Designing a nanobody against a Pirellulaceae response regulator

This site poses a mixed chemical problem. Acidic, basic and hydrophobic side chains share a surface made of helix ends, strands and loops, so a binder has to bury nonpolar groups without stranding charges or backbone amides. The target is a two-component response regulator protein from Pirellulaceae, possibly just one domain of it, and the binder is a 126-residue nanobody (VHH). All structures here are models, so every effect on binding is a prediction, not a measurement.

Target sequence: MQSLHVLVIEDDVDFANTLEMTLRASHHHVTVTHNWLSVMAKLRTDDFDLIVADVETPTGNGLTALEFLNQDDAVAKIEKVFVTGRDDAETMRRCREMNAAYLHKTPRVFAELDEFVRSICNTPARVHA

Starting nanobody: QVQLVESGGGSVQAGGSLRLSCAASGNIDSIRYMGWFRQAPGKEREGVAALRRIGLVTYYADSVKGRFTVSLDNAKNTVYLQMNSLKPEDTALYYCAARDRRGGINALLEENYQYWGQGTQVTVSA

The two are predicted to dock like this:
Amino acid sequence: MQSLHVLVIEDDVDFANTLEMTLRASHHHVTVTHNWLSVMAKLRTDDFDLIVADVETPTGNGLTALEFLNQDDAVAKIEKVFVTGRDDAETMRRCREMNAAYLHKTPRVFAELDEFVRSICNTPARVHA
Amino acid sequence: QVQLVESGGGSVQAGGSLRLSCAASGNIDSIRYMGWFRQAPGKEREGVAALRRIGLVTYYADSVKGRFTVSLDNAKNTVYLQMNSLKPEDTALYYCAARDRRGGINALLEENYQYWGQGTQVTVSA
Repeated sequence: MQSLHVLVIEDDVDFANTLEMTLRASHHHVTVTHNWLSVMAKLRTDDFDLIVADVETPTGNGLTALEFLNQDDAVAKIEKVFVTGRDDAETMRRCREMNAAYLHKTPRVFAELDEFVRSICNTPARVHA
Repeated sequence: QVQLVESGGGSVQAGGSLRLSCAASGNIDSIRYMGWFRQAPGKEREGVAALRRIGLVTYYADSVKGRFTVSLDNAKNTVYLQMNSLKPEDTALYYCAARDRRGGINALLEENYQYWGQGTQVTVSA
């Protein structure tokens, strides 16, 4: 299984730590950020295969932030998954429109995230004509 | 170290097609992107097309979108550039390049690439 370079955007330190530990246990390279200025700095200096982000942050809506950042084509082409306590139809719709996966924060979310990440590692043949 | 060998360059009339190939060899396991750059006489080298190996994600300069296609044959470690509807302004020396994880997310920024081929000439006559 290939190692991914994963950017985690989560302001809850305990939840971010658990996400990081789960991903590192599967031998992925993980960068954790807690604010959107750090995200912009990391995107300038490192490359990433996957963004794992929460929708709700103290400083704003993570969907709104990534919708804005996706105006940069290089950011838009990074795979995205939102891991969030939100379960309303509007949140799910915005994830779909961004071509981002959606995972609800339940006790099973870490297993579901690991399954999602494995699906990215095992699908190398997305041919773009 | 990584070695890149381009082929497929040549002369063609405007509206024609060419396919460039770039075979990669050496310690290629760490390579995350492969791409094509070009330099016309008297101009700076510019990014043309690139491919990220995980997910086979492609990137194109605006000037070539819809006309050029980059692809990868993982079994041969070879990246291709299919160039259709060629124009005289596409005349340039075309370089294959490869990069590891160093540098940011911009796949068409030459400063992010560590390994380079010697180039293959493409000439498009009016």

Numbering runs sequentially along each chain, not by an antibody scheme. In the starting model, the nanobody's CDR1 forms salt bridges from R32 to the target's D47 and D49. CDR2 stretches from the target's N-terminus to its K77 and C-terminal tail, and CDR3 meets the helix end at target L43 and R44. Every swap is in the nanobody, and each step is compared with the reference, the best design so far.

Step 1 combines I54→M/L56→F/Y59→F/R101→W and is predicted to be very harmful. In the reference, CDR2's I54 sits against the target's Q2, L4 and D49, L56 against its A125 and R126, and Y59 against its K77, while CDR3's R101 rests on target H5. The variant has no reliable bound pose, so there are no new contacts to read. Added bulk or the lost charge could matter, but no single swap can be blamed.

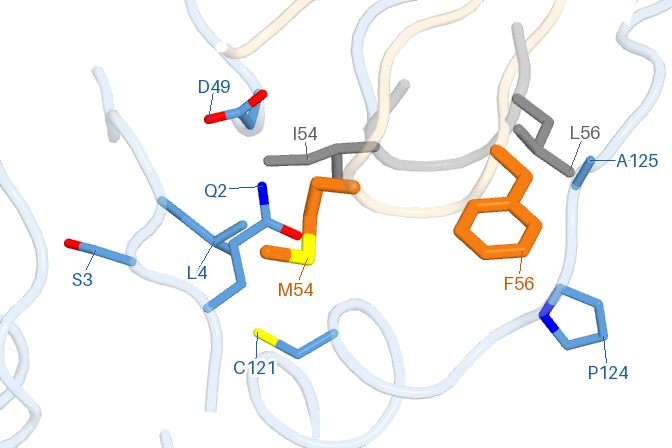
I54→M and L56→F near target Q2, L4, D49 and A125, with old side chains in gray, new ones in orange and target residues in blue. Throughout, dashed lines are the polar contacts of just the one model drawn; a bond that most other predictions lack is treated as absent in the text.

Step 2, Y33→L/G55→A/G104→L/I105→F, is also predicted to do great harm. Y33 in CDR1 normally leans on target D47, and G55 in CDR2 grazes the tail. In CDR3, G104 and I105 make backbone hydrogen bonds with target R44 and L43, and the isoleucine nestles among the target's L43, D47, A74, V75 and I78. Enlarging both may crowd this close approach, though the variant cannot be placed confidently enough to tell.

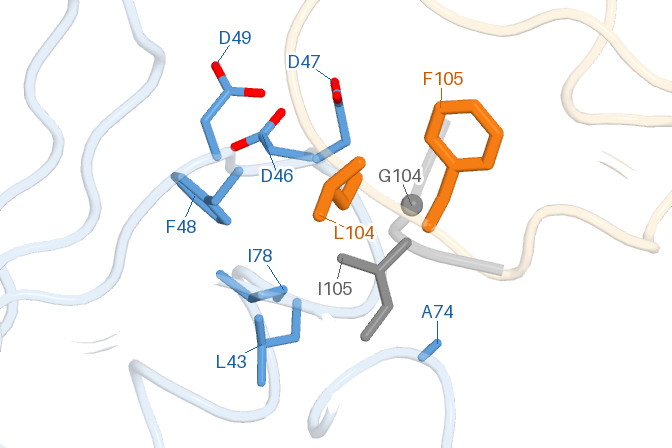
I105→F and G104→L overlaid on the earlier pose, near target L43, D47, A74 and I78.

Step 3 makes the lone CDR3 swap R101→H, which is predicted to be very helpful. Histidine lies against target H5, just as arginine did, so the contacts do not explain the size of the gain. A compact, mostly neutral ring may suit a neighboring histidine better than a long, flexible cation does. This design becomes the reference.

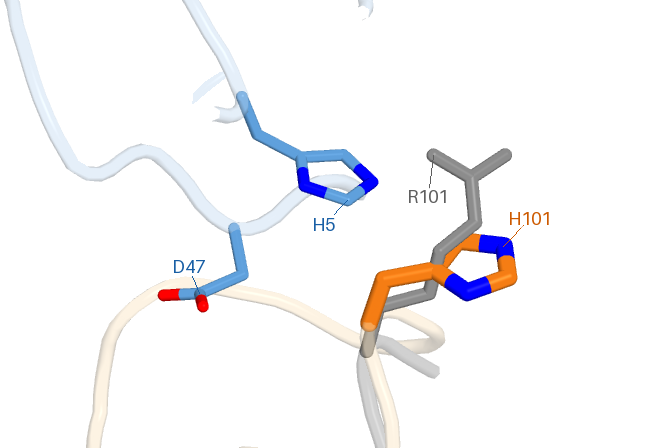
R101→H with target H5 and D47.

Step 4 tries L56→V in CDR2, and the predicted effect is strongly harmful. The leucine only brushes target A125 and R126 in this reference, yet with valine no dependable complex emerges. Such a light contact hardly accounts for that. Valine branches right next to the backbone, which might disturb the loop's shape.

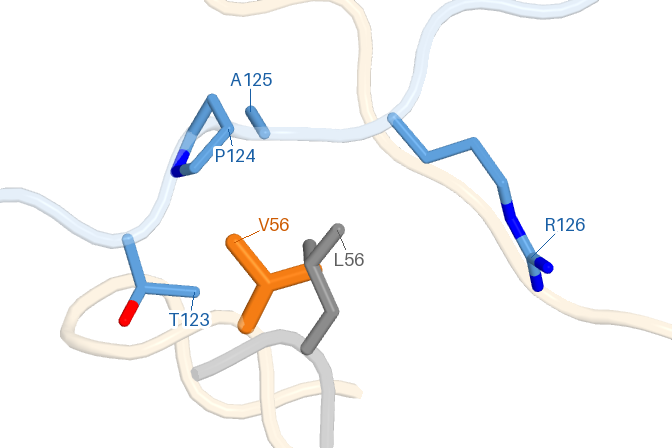
L56→V beside target T123, P124, A125 and R126.

Step 5, Y59→W, is predicted to be very harmful as well. This CDR2 tyrosine lies against target K77, and aromatic rings are good partners for a lysine's long side chain. Tryptophan keeps the aromatic character but leaves the pose uncertain, so being aromatic is apparently not enough.

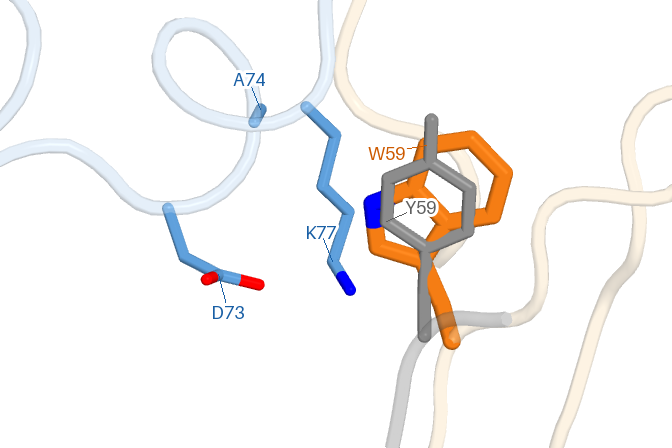
Y59→W near target D73, A74 and K77.

In step 6, L56→I is predicted to cause serious harm. Isoleucine matches leucine in size, yet the faint contact with target A125 and R126 gives way to an unresolved binding mode. Since isoleucine and valine are both beta-branched, a backbone preference is a likelier cause than lost volume.

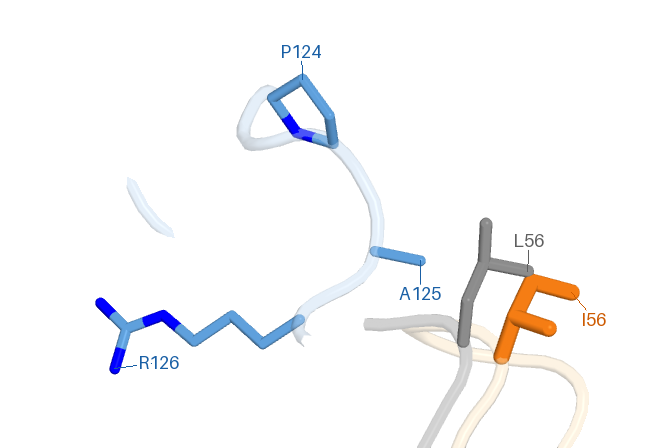
L56→I beside target P124, A125 and R126.

Step 7 brings R52→H/I54→Y/G55→H/G103→N, a set predicted to be highly harmful. In the reference, CDR2's R52 forms a salt bridge with target D49 and a hydrogen bond to the backbone of target K77. I54 contacts the target's Q2 and L4, G55 skims its T123, and CDR3's G103 pairs backbone to backbone with its D47. Histidine lacks arginine's reach and both glycines gain side chains, but without a credible pose these effects cannot be separated.

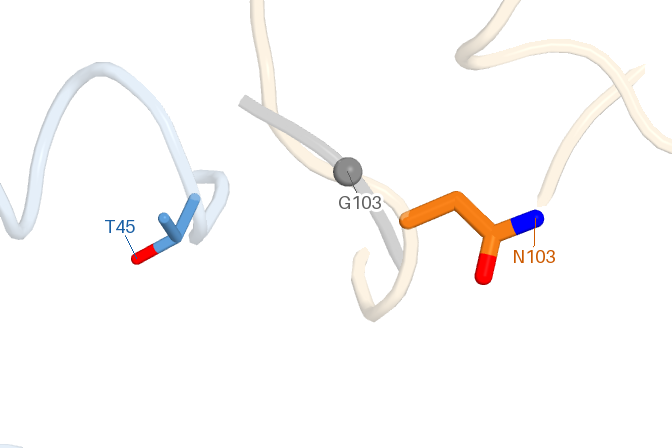
G103→N overlaid on the earlier pose, next to target T45.

Step 8 is G103→D alone, and it is predicted to be very harmful. The glycine's backbone hydrogen bond to target D47 has no trustworthy counterpart in the variant, whose placement is unclear. A carboxylate beside the target's D46 and D47 could be repelled, or any side chain could be unwelcome.

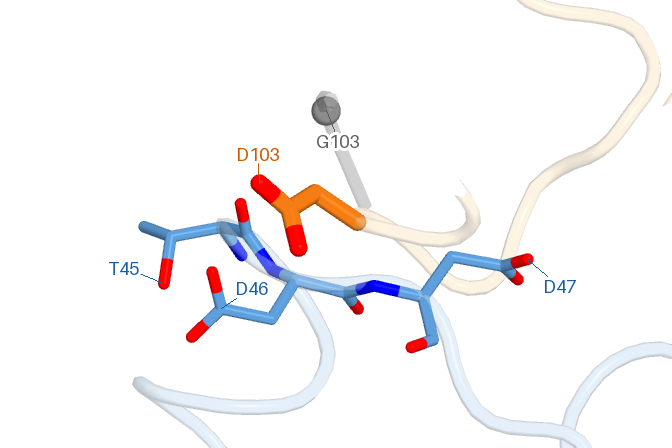
G103→D overlaid on the earlier pose, near target T45, D46 and D47.

For step 9, G103→A, the prediction is again severely harmful. Just a methyl group at the residue that bonds to target D47 leaves the model unable to settle on a pose. Charge therefore cannot be the whole story, and the loop probably needs glycine's small size or unusual backbone angles.

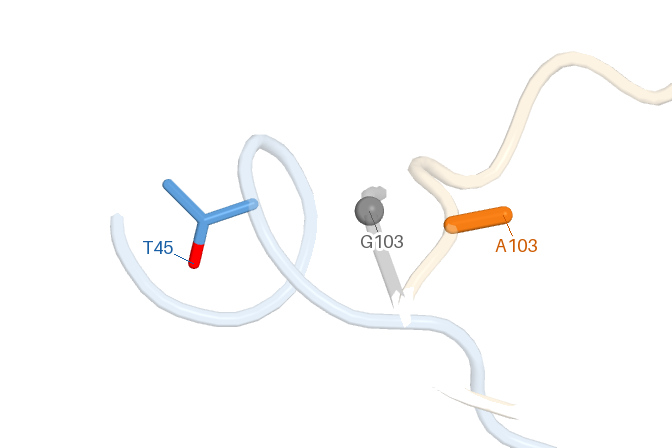
G103→A next to target T45.

Step 10 puts G55→D into CDR2 and is predicted to be very harmful. The glycine hardly reaches target T123, so its contacts say little about why the aspartate version has no convincing pose. It may be needed to shape the turn.

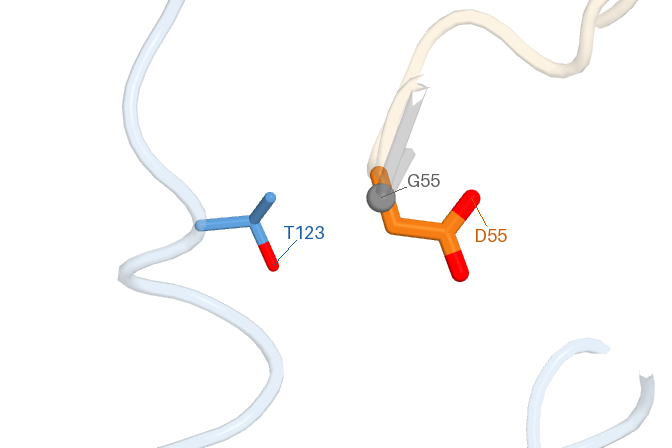
G55→D overlaid on the earlier pose, next to target T123.

Step 11, G104→K in CDR3, is predicted to be markedly harmful. The glycine makes a backbone hydrogen bond with target R44, and no well-defined complex remains with lysine, despite the acidic residues nearby. As leucine here was part of the losing set in step 2, a need for a tight backbone approach would fit both results.

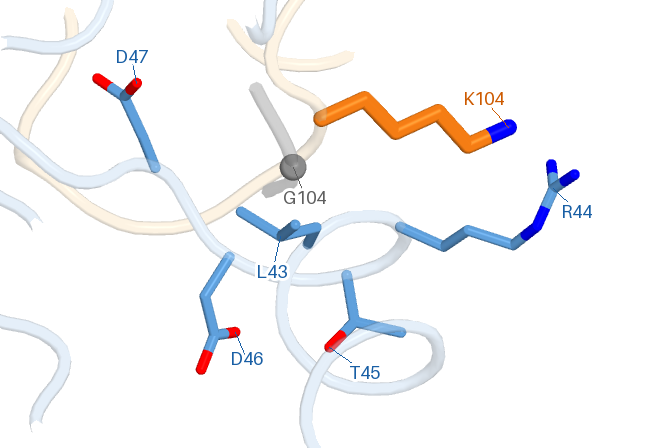
G104→K against the target stretch from L43 to D47.

Step 12 introduces I105→P in CDR3, which is predicted to be helpful. Isoleucine had a backbone hydrogen bond with target L43 and side-chain contacts with the target's L43, A74, V75 and I78. Proline, which has no amide hydrogen to donate, rests on target R44 instead.

The rest of the interface shifts too. CDR1 gains hydrogen bonds from D29 to target S3 (backbone to backbone), from the I31 backbone to target Q2, and from R32 to the backbone of target D47. CDR2 loses the salt bridge from R52 to target D49 and the bond from the T58 backbone to target K77. Proline may stiffen CDR3 in a way that lets CDR1 seat better. The reference now carries H101 and P105.

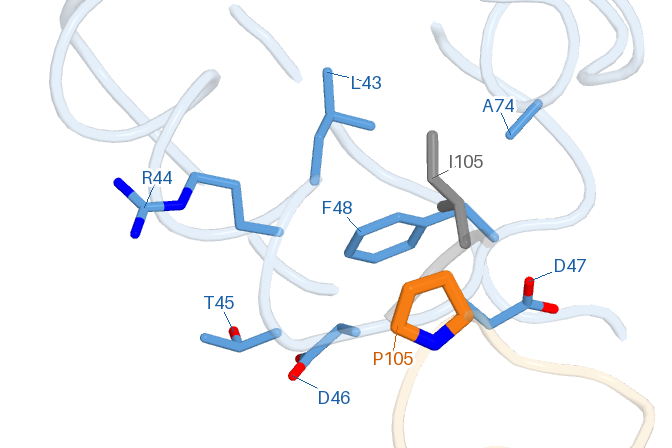
I105→P with target L43, R44, T45, D46 and A74.

Step 13, Y59→L, is predicted to be strongly harmful. The tyrosine now only grazes target K77, yet leucine leaves the docking in doubt. With larger tryptophan and smaller leucine both losing, tyrosine's particular shape or hydroxyl may matter, perhaps within the nanobody itself.

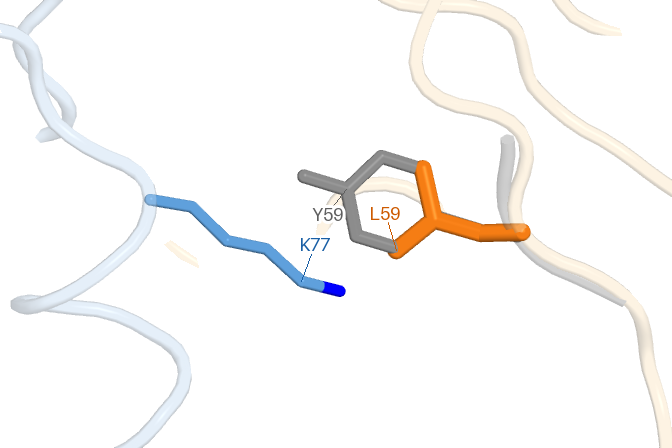
Y59→L overlaid on the earlier pose, next to target K77.

Step 14 repeats L56→V on the updated reference, where it is still predicted to be very harmful. The leucine has no consistent target contact here, and valine again yields no reliable pose. That fits a role in loop conformation better than one in direct packing.

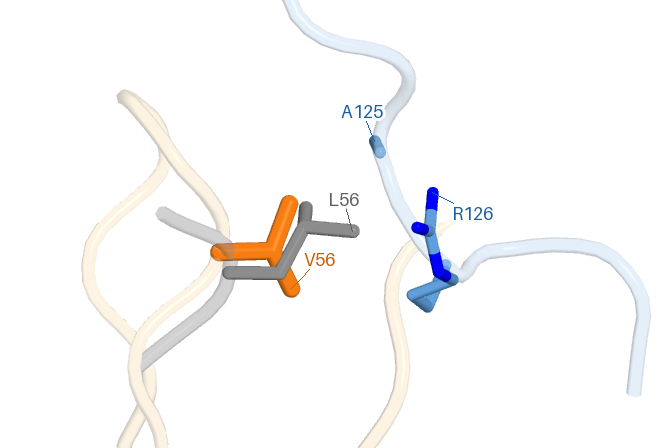
L56→V near target A125 and R126.

Step 15 groups I54→L/V57→T/H101→R/G103→D, and the combination is predicted to be very harmful. In the reference, I54 contacts the target's Q2, L4, D49 and C121, and V57 lies on its K77. H101 sits against target H5 and H29, with its backbone hydrogen-bonded to H5, while G103 lightly touches target T45 to D47. The variant's pose is uncertain. It undoes step 3 and repeats step 8, so it says little about the CDR2 swaps.

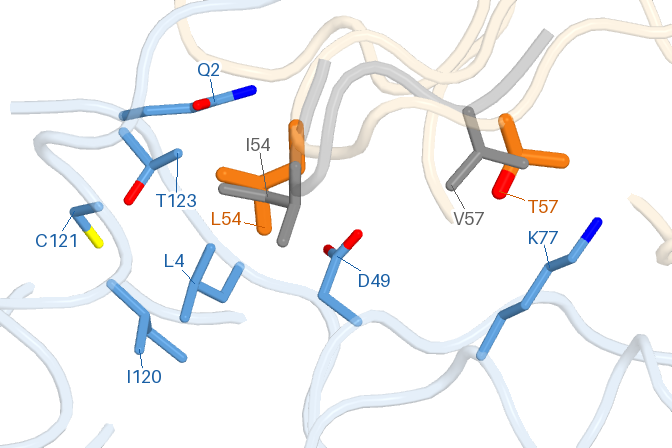
I54→L and V57→T near target Q2, L4, D49, K77 and C121.

Step 16 joins D29→E/Y33→K/I54→F/A107→T and is predicted to be helpful. In CDR1, E29 keeps the backbone bond with target S3 but drops aspartate's contact with target M1. K33 replaces tyrosine's packing and hydrogen bond to target D47 with a salt bridge. In CDR2, F54 gives up target Q2, keeps L4, D49 and C121, and also reaches E79 and I120. CDR3's position 107 has no lasting target contact before or after.

Elsewhere, the nanobody's R99 gains a salt bridge with target D47, while its I31 and R53 lose their links to target Q2 and its R32 loses the bond to the D47 backbone. Better charge pairing and fuller hydrophobic packing are both plausible causes, but no swap is isolated. All four are kept.

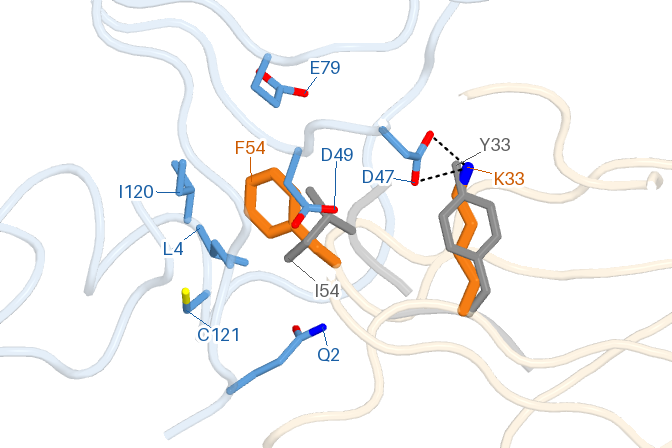
I54→F and Y33→K with target L4, D47, D49, E79, I120 and C121.

The best design overall is the one from step 16, carrying D29→E/Y33→K/I54→F/R101→H/I105→P/A107→T. It is predicted to be far better than the start, and its interface is modeled with confidence.

Final nanobody: QVQLVESGGGSVQAGGSLRLSCAASGNIESIRKMGWFRQAPGKEREGVAALRRFGLVTYYADSVKGRFTVSLDNAKNTVYLQMNSLKPEDTALYYCAARDHRGGPNTLLEENYQYWGQGTQVTVSA

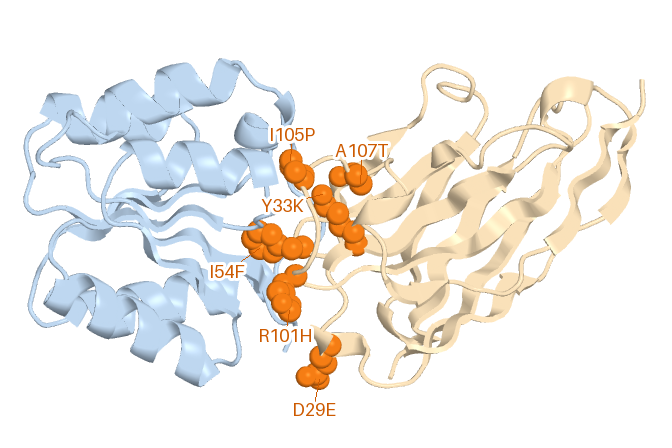
The final complex, with the target in pale blue, the nanobody in pale orange and side chains that differ from the start as orange spheres.

For this target, the predictions favor positive charge around the acidic loop, with the nanobody's R32, K33 and R99 pairing with target D47, and R32 also with D49. They favor a hydrophobic residue at 54 over target L4, I120 and C121, where phenylalanine fits, though it is only tested alongside other swaps. The clearest individual preferences are histidine at 101, against target H5 and H29, and proline at 105, against target R44 to D46. The nanobody's R52, V57 and Y59 hold target K77, while the backbones of its residues 29 and 55 pair with target S3 and R126.

The predictions argue against adding side chains at the nanobody's G55, G103 or G104, beta-branching at its L56, and tryptophan or leucine at its Y59. Several of these residues touch the target only lightly, so a sparse contact is no sign that a position is free to change.